The target was an RmlD-like substrate binding domain-containing protein from Bacteroidota.

Target sequence: MEKLSPEVFFLYSSSISVYGDRLKKPFIKVGDPLRPSEGDEYARTKIKAEKIIIASKLDWSIFRLAVVMGGHKISKLMFHQPLKTSFEIVTPEDTARVFVNAINKMELLSGKIFNLGGWEKCRISYENFLSRSFKIYGLGELDFPSKTFAKKNFHCGFYEDENELNDILGFRRDTIDSYFEKESNKVSSFKKSATKLLNKPIKYHLLKQSEPYKAYTQNDKVQSKHFFVNLES

Starting nanobody, numbered sequentially along the chain: QVQLQESGGGLVQAGGSLRLSCAVSGIIFSLTRFYWYRQAPGKQRELVAIITRNGVTFYADSAKGRFTISRDNTKNTVYLQMDNLKPEDTAVYYCNAASMIDDYWGQGTQVTVSS

Every structure and every effect on binding described here came from computation, not experiment.

## Variant 1

In F58L+M100D+D102L, the binder gave up F58, which lay against target K51, and M100, which contacted target P6 and L58. D102 had no stable partner. The variant was predicted to bind much less tightly than the starting design. It could not be placed reliably, though lost nonpolar contact may have contributed.

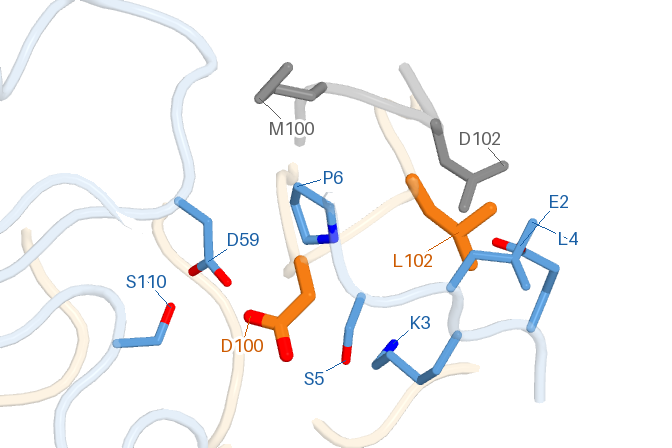
M100D and D102L, laid onto the earlier pose near target P6 and D59, with old side chains gray, new ones orange and target residues blue. In every panel, a dashed line is a polar contact in that particular model; the text follows the consensus of the predictions, so the two can differ.

## Variant 2

G26L+Y35M+S99E changed CDR1 residue Y35, which hydrogen-bonded to the backbone of target S56. S99 only grazed target K57, and G26 made no lasting contact. Predicted affinity fell sharply, and no convincing complex emerged. Methionine lacks the tyrosine hydroxyl, which was one plausible cause.

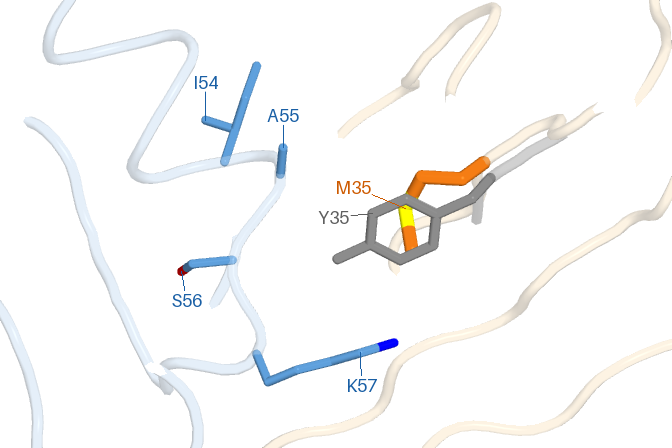
Y35M beside target I54, A55, S56 and K57.

## Variant 3

Y35L+R53G+I101L+D103S altered Y35 again, along with R53 in CDR2, which hydrogen-bonded to the backbone of target E107, S110 and G111. D103 formed a salt bridge with target K57, while I101 brushed target L4, S5 and P6. The starting design remained by far the better predicted binder. The variant's placement was uncertain, perhaps because several polar anchors went at once.

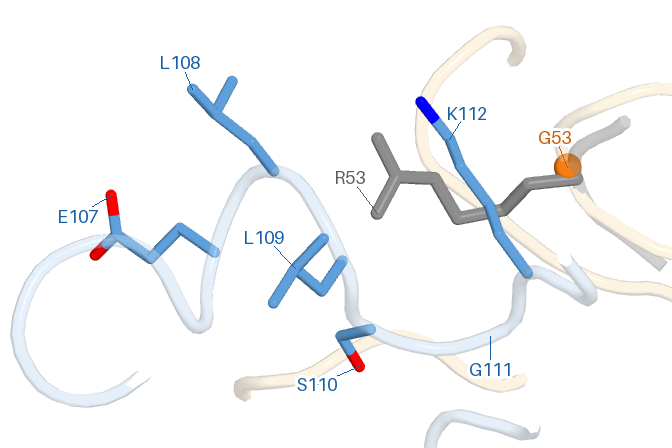
R53G beside target residues E107 through K112.

## Variant 4

G26D+R33Y+D102Q combined two positions lacking stable contacts with R33, which hydrogen-bonded to the backbone of target L58 and rested against target W60 and G111. The predicted outlook for binding was strongly negative, with no dependable binding mode. A rigid ring may have been unable to reproduce arginine's reach.

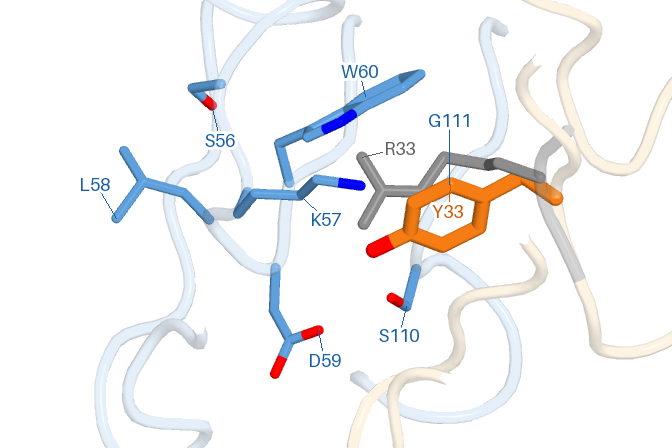
R33Y near target L58, W60 and G111.

## Variant 5

Y35E+R53I+N54S+D102G involved the backbone-binding Y35 and R53, the unengaged D102, and N54. That asparagine lay along target K112 and hydrogen-bonded to the backbone of target I113. Modelled binding was much weaker, and the nanobody found no clear position. Disturbing hydrogen bonds in both CDR1 and CDR2 was a likely explanation.

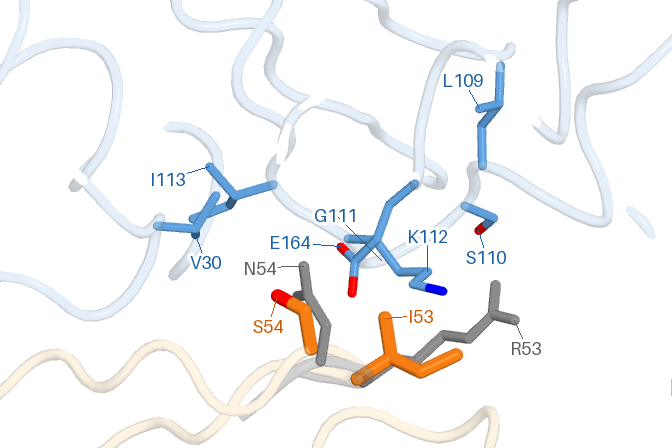
R53I and N54S, laid onto the earlier pose near target S110 through I113.

## Variant 6

In I27V+N54D+I101M+Y104F, only N54 had a substantial interface role, at target K112 and I113. I101 made glancing contact, and I27 and Y104 had no steady partners. These replacements were predicted to reduce affinity greatly, and the complex was poorly defined. Aspartate cannot donate a hydrogen bond as asparagine does, which may have mattered more than any attraction to target K112.

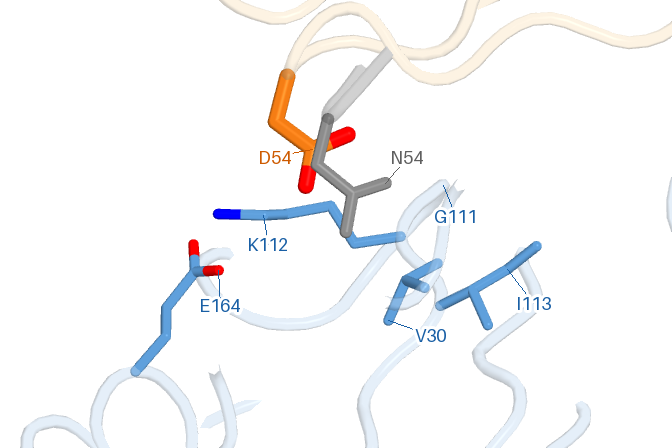
N54D near target K112, I113 and E164.

## Variant 7

S99R+I101G+D102N reworked a loosely engaged part of CDR3. S99 had skimmed target K57, I101 had skimmed target L4 through P6, and D102 had no regular contact. The variant was predicted to outperform the starting design and became the current lead.

R99 formed salt bridges with target E2 and E107, and N102 also contacted target E2. The backbones of G101 and M100 hydrogen-bonded to target D59. Adding a positive charge and removing a negative one probably suited this acidic patch, and glycine may have let the loop settle closer.

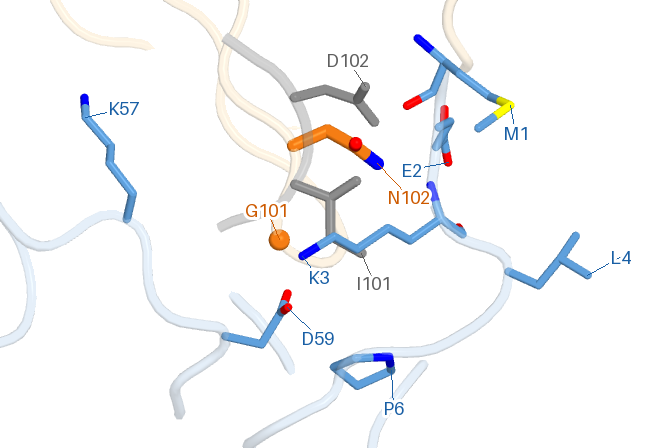
I101G and D102N near target E2, P6 and D59.

## Variant 8

L31Y+N54H+F58I+R99Y changed L31, which lightly touched target E107, and N54, bonded to target I113. F58 now lay against target I54 and I113, and R99 held two salt bridges. The predicted outlook was far poorer than for the current lead, and the binding geometry was unresolved. Losing the arginine's charge or crowding position 54 could each have contributed.

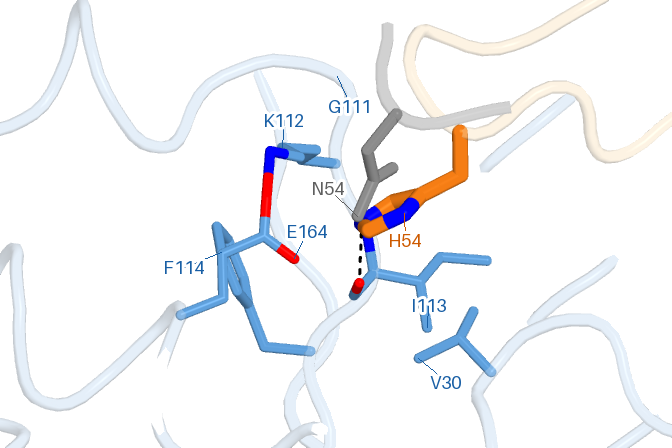
N54H near target G111, K112 and I113.

## Variant 9

I50L+N102G+Y104G altered I50, which contacted target I54, and two CDR3 residues near target E2: N102 rested against it and Y104 grazed it. The variant was expected to bind less tightly than the current lead.

L50 kept its contact, but neither glycine engaged the target, and R99 lost its salt bridge to target E2. M100 picked up target F9 and D59, apparently without compensating. The extra glycines may have loosened CDR3.

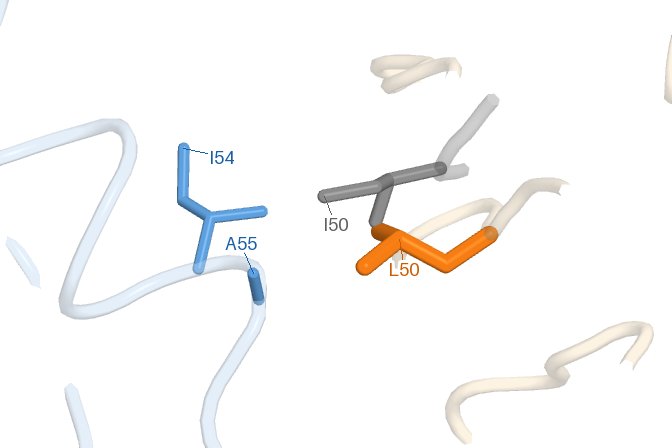
I50L beside target I54 and A55.

## Variant 10

I50F+R99Y replaced the isoleucine against target I54 and the arginine paired with target E2 and E107. Predicted affinity dropped steeply.

F50 reached target W60 as well as I54, but Y99 found no stable partner. M100 also left target S5 and P6, and N102 left target E2. This suggested that the charge at position 99 had helped hold the loop down, although a cost from the bulkier F50 could not be excluded.

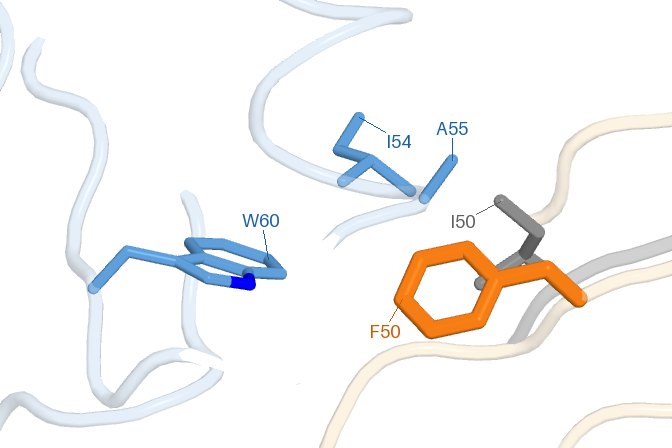
I50F beside target I54, A55 and W60.

## Variant 11

R33K+Y35R+R53S+D103K changed three residues that bonded to target backbone: R33 at S56 and L58, Y35 at I54 and S56, and R53 at E107, S110 and G111. D103 was paired with target K57. The current lead stayed far ahead in predicted binding, and the variant had no trustworthy orientation. Besides disturbing those bonds, it probably set a lysine against the like charge of target K57.

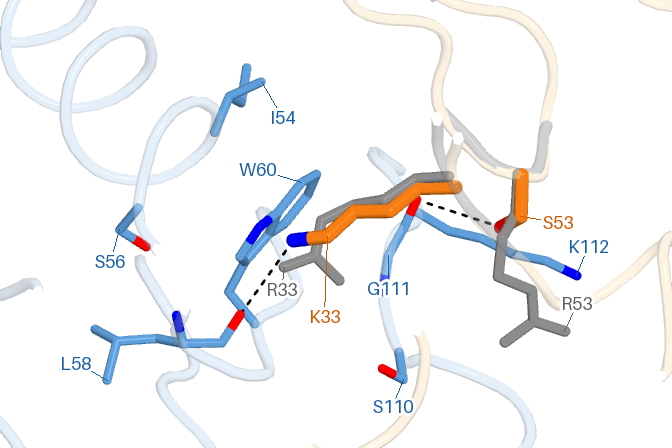
R53S and R33K near target L58, W60 and G111.

## Variant 12

L31F+M100K replaced L31, at the fringe of target E107, and M100, whose side chain lay on target S5 and P6 while its backbone bonded to target D59. The computed outlook was positive, and this became the current lead.

K100 kept the backbone bond and added a salt bridge to target E107, while F31 made no consistent contact. The new charge pair was the likelier source of the gain, even though R99 lost its bridge to target E2 and G101 its bond to target D59.

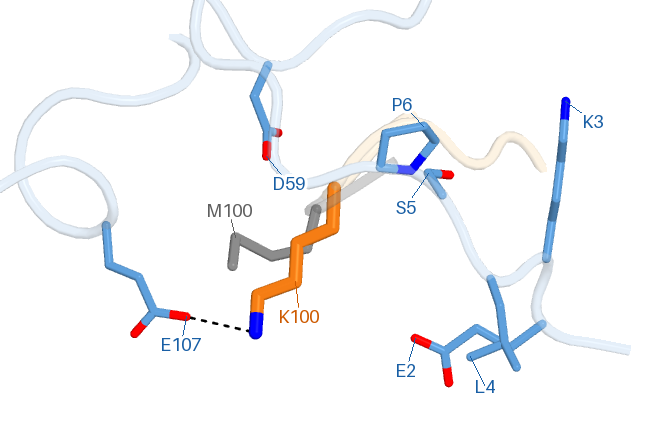
M100K near target P6, D59 and E107.

## Variant 13

Y35A+N54V+N102Q removed Y35, which lay along target A55 and K57 and bonded to the neighboring backbone, and N54, bonded to target I113. N102 by now only brushed target K57. Much weaker binding was predicted, with no settled arrangement. Neither alanine nor valine has a side chain that can hydrogen-bond, which offered a reasonable explanation.

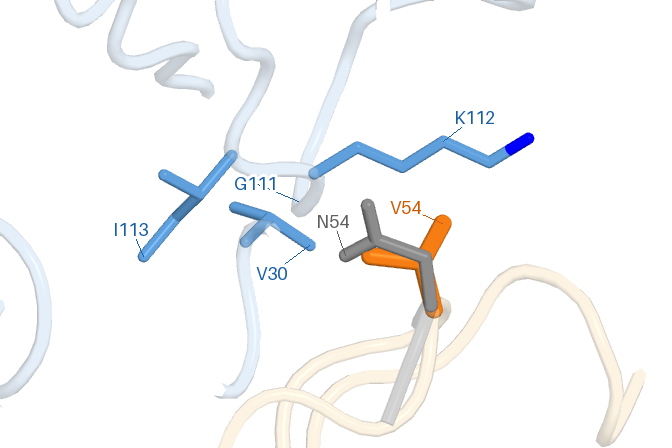
N54V, laid onto the earlier pose near target K112 and I113.

## Variant 14

Y35F+R53E+N54Q+Y104R changed the backbone-binding trio of Y35, R53 and N54, plus the unengaged Y104. R53 also sat near the like charge of target K112. The combination was predicted to reduce affinity greatly.

F35 still lay against target A55 and K57 but lost its hydrogen bonds, and E53 kept only a contact with target G111. Q54 preserved the bond to target I113, R104 remained free, and framework Y37 lost its bond to target K57. Reversing the charge at position 53 produced no salt bridge, so arginine's backbone bonds probably outweighed any repulsion.

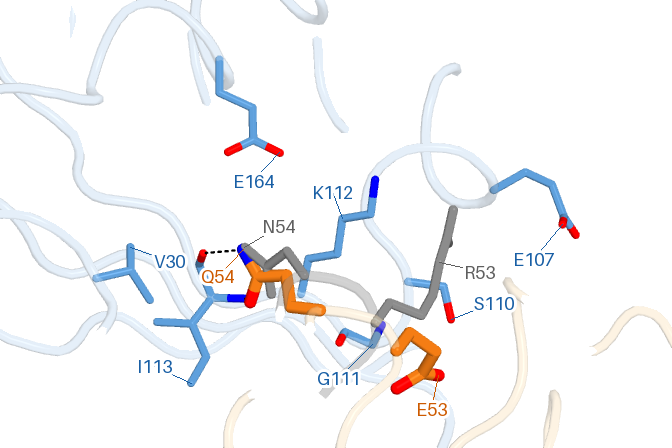
N54Q and R53E near target E107 and S110 through I113.

## Variant 15

T32S+T52I+F58V+D103E altered the noncontacting T32, along with T52 against target I113 and D103 against target K57. F58 spanned target L34, K51, I54 and I113. The variant was predicted to outperform the current lead and took its place.

I52 contacted target W60, K112 and I113, plausibly filling this largely nonpolar spot better than threonine. The longer E103 restored the salt bridge to target K57, and F31 now met target E107. S32 stayed free and V58 touched only target I54, so a ring at position 58 was evidently dispensable here. No replacement could be credited alone.

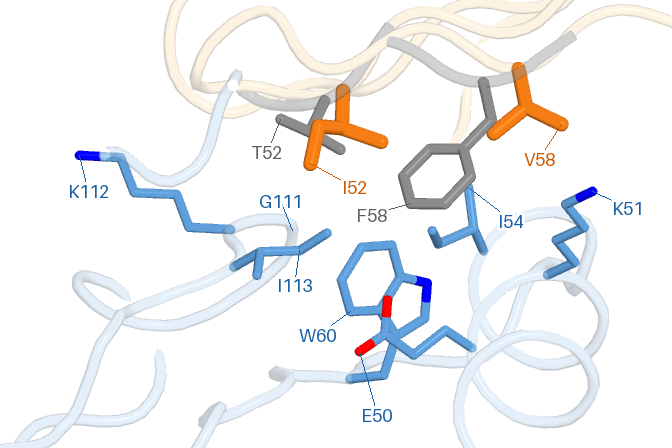
T52I and F58V near target I54, W60 and I113.

## Variant 16

F31L+R33K+G101M changed F31, against target E107, and R33, bonded to the backbone of target S56 and L58. G101 lay just within reach of target K57 and D59. The predicted effect on binding was negative.

K33 kept the bond to target L58 and the contacts with target W60 and G111, but lost the bond to target S56. L31 only grazed target E107, and M101 grazed target P6 and E7. Lysine's single amino group probably could not span both backbone sites as the guanidinium had.

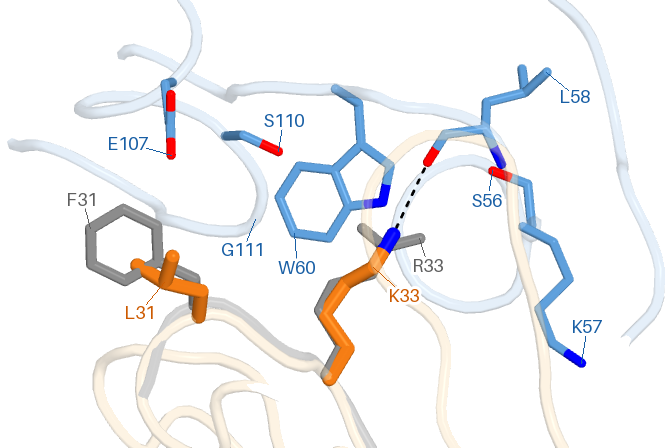
R33K and F31L near target S56, L58, W60 and E107.

## What this target wants

The best design was variant 15, which carried L31F+T32S+T52I+F58V+S99R+M100K+I101G+D102N+D103E. Its complex was modelled with confidence, and it was predicted to bind far better than the start.

Final sequence: QVQLQESGGGLVQAGGSLRLSCAVSGIIFSFSRFYWYRQAPGKQRELVAIIIRNGVTVYADSAKGRFTISRDNTKNTVYLQMDNLKPEDTAVYYCNAARKGNEYWGQGTQVTVSS

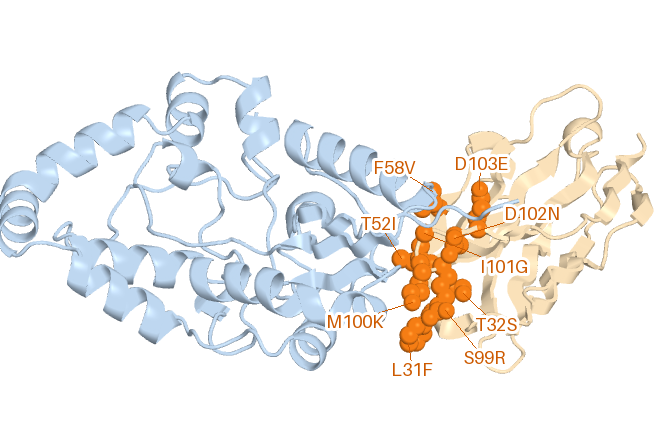
The whole final complex, with the target pale blue, the binder pale orange and side chains that differ from the start as orange spheres.

The predictions favored hydrogen bonds to exposed target backbone: binder R33 and Y35 along target I54, S56 and L58, and binder R53 and N54 along target E107 through I113. Every variant that replaced one of these four fared worse, though always alongside other replacements.

Next to those anchors, the predictions favored aliphatic side chains at binder positions 50, 52 and 58, covering target I54, A55, W60 and I113. In CDR3 they favored positive residues at 99 and 100 facing target E107, and a carboxylate at 103 facing target K57, which also bonded to binder Y37 and N96.

The changes to avoid, as far as these combined replacements showed, were removing the hydrogen-bond donors at 33, 35, 53 and 54, placing acids at 99 or 100, putting tyrosine at 99, and giving up the negative charge at 103.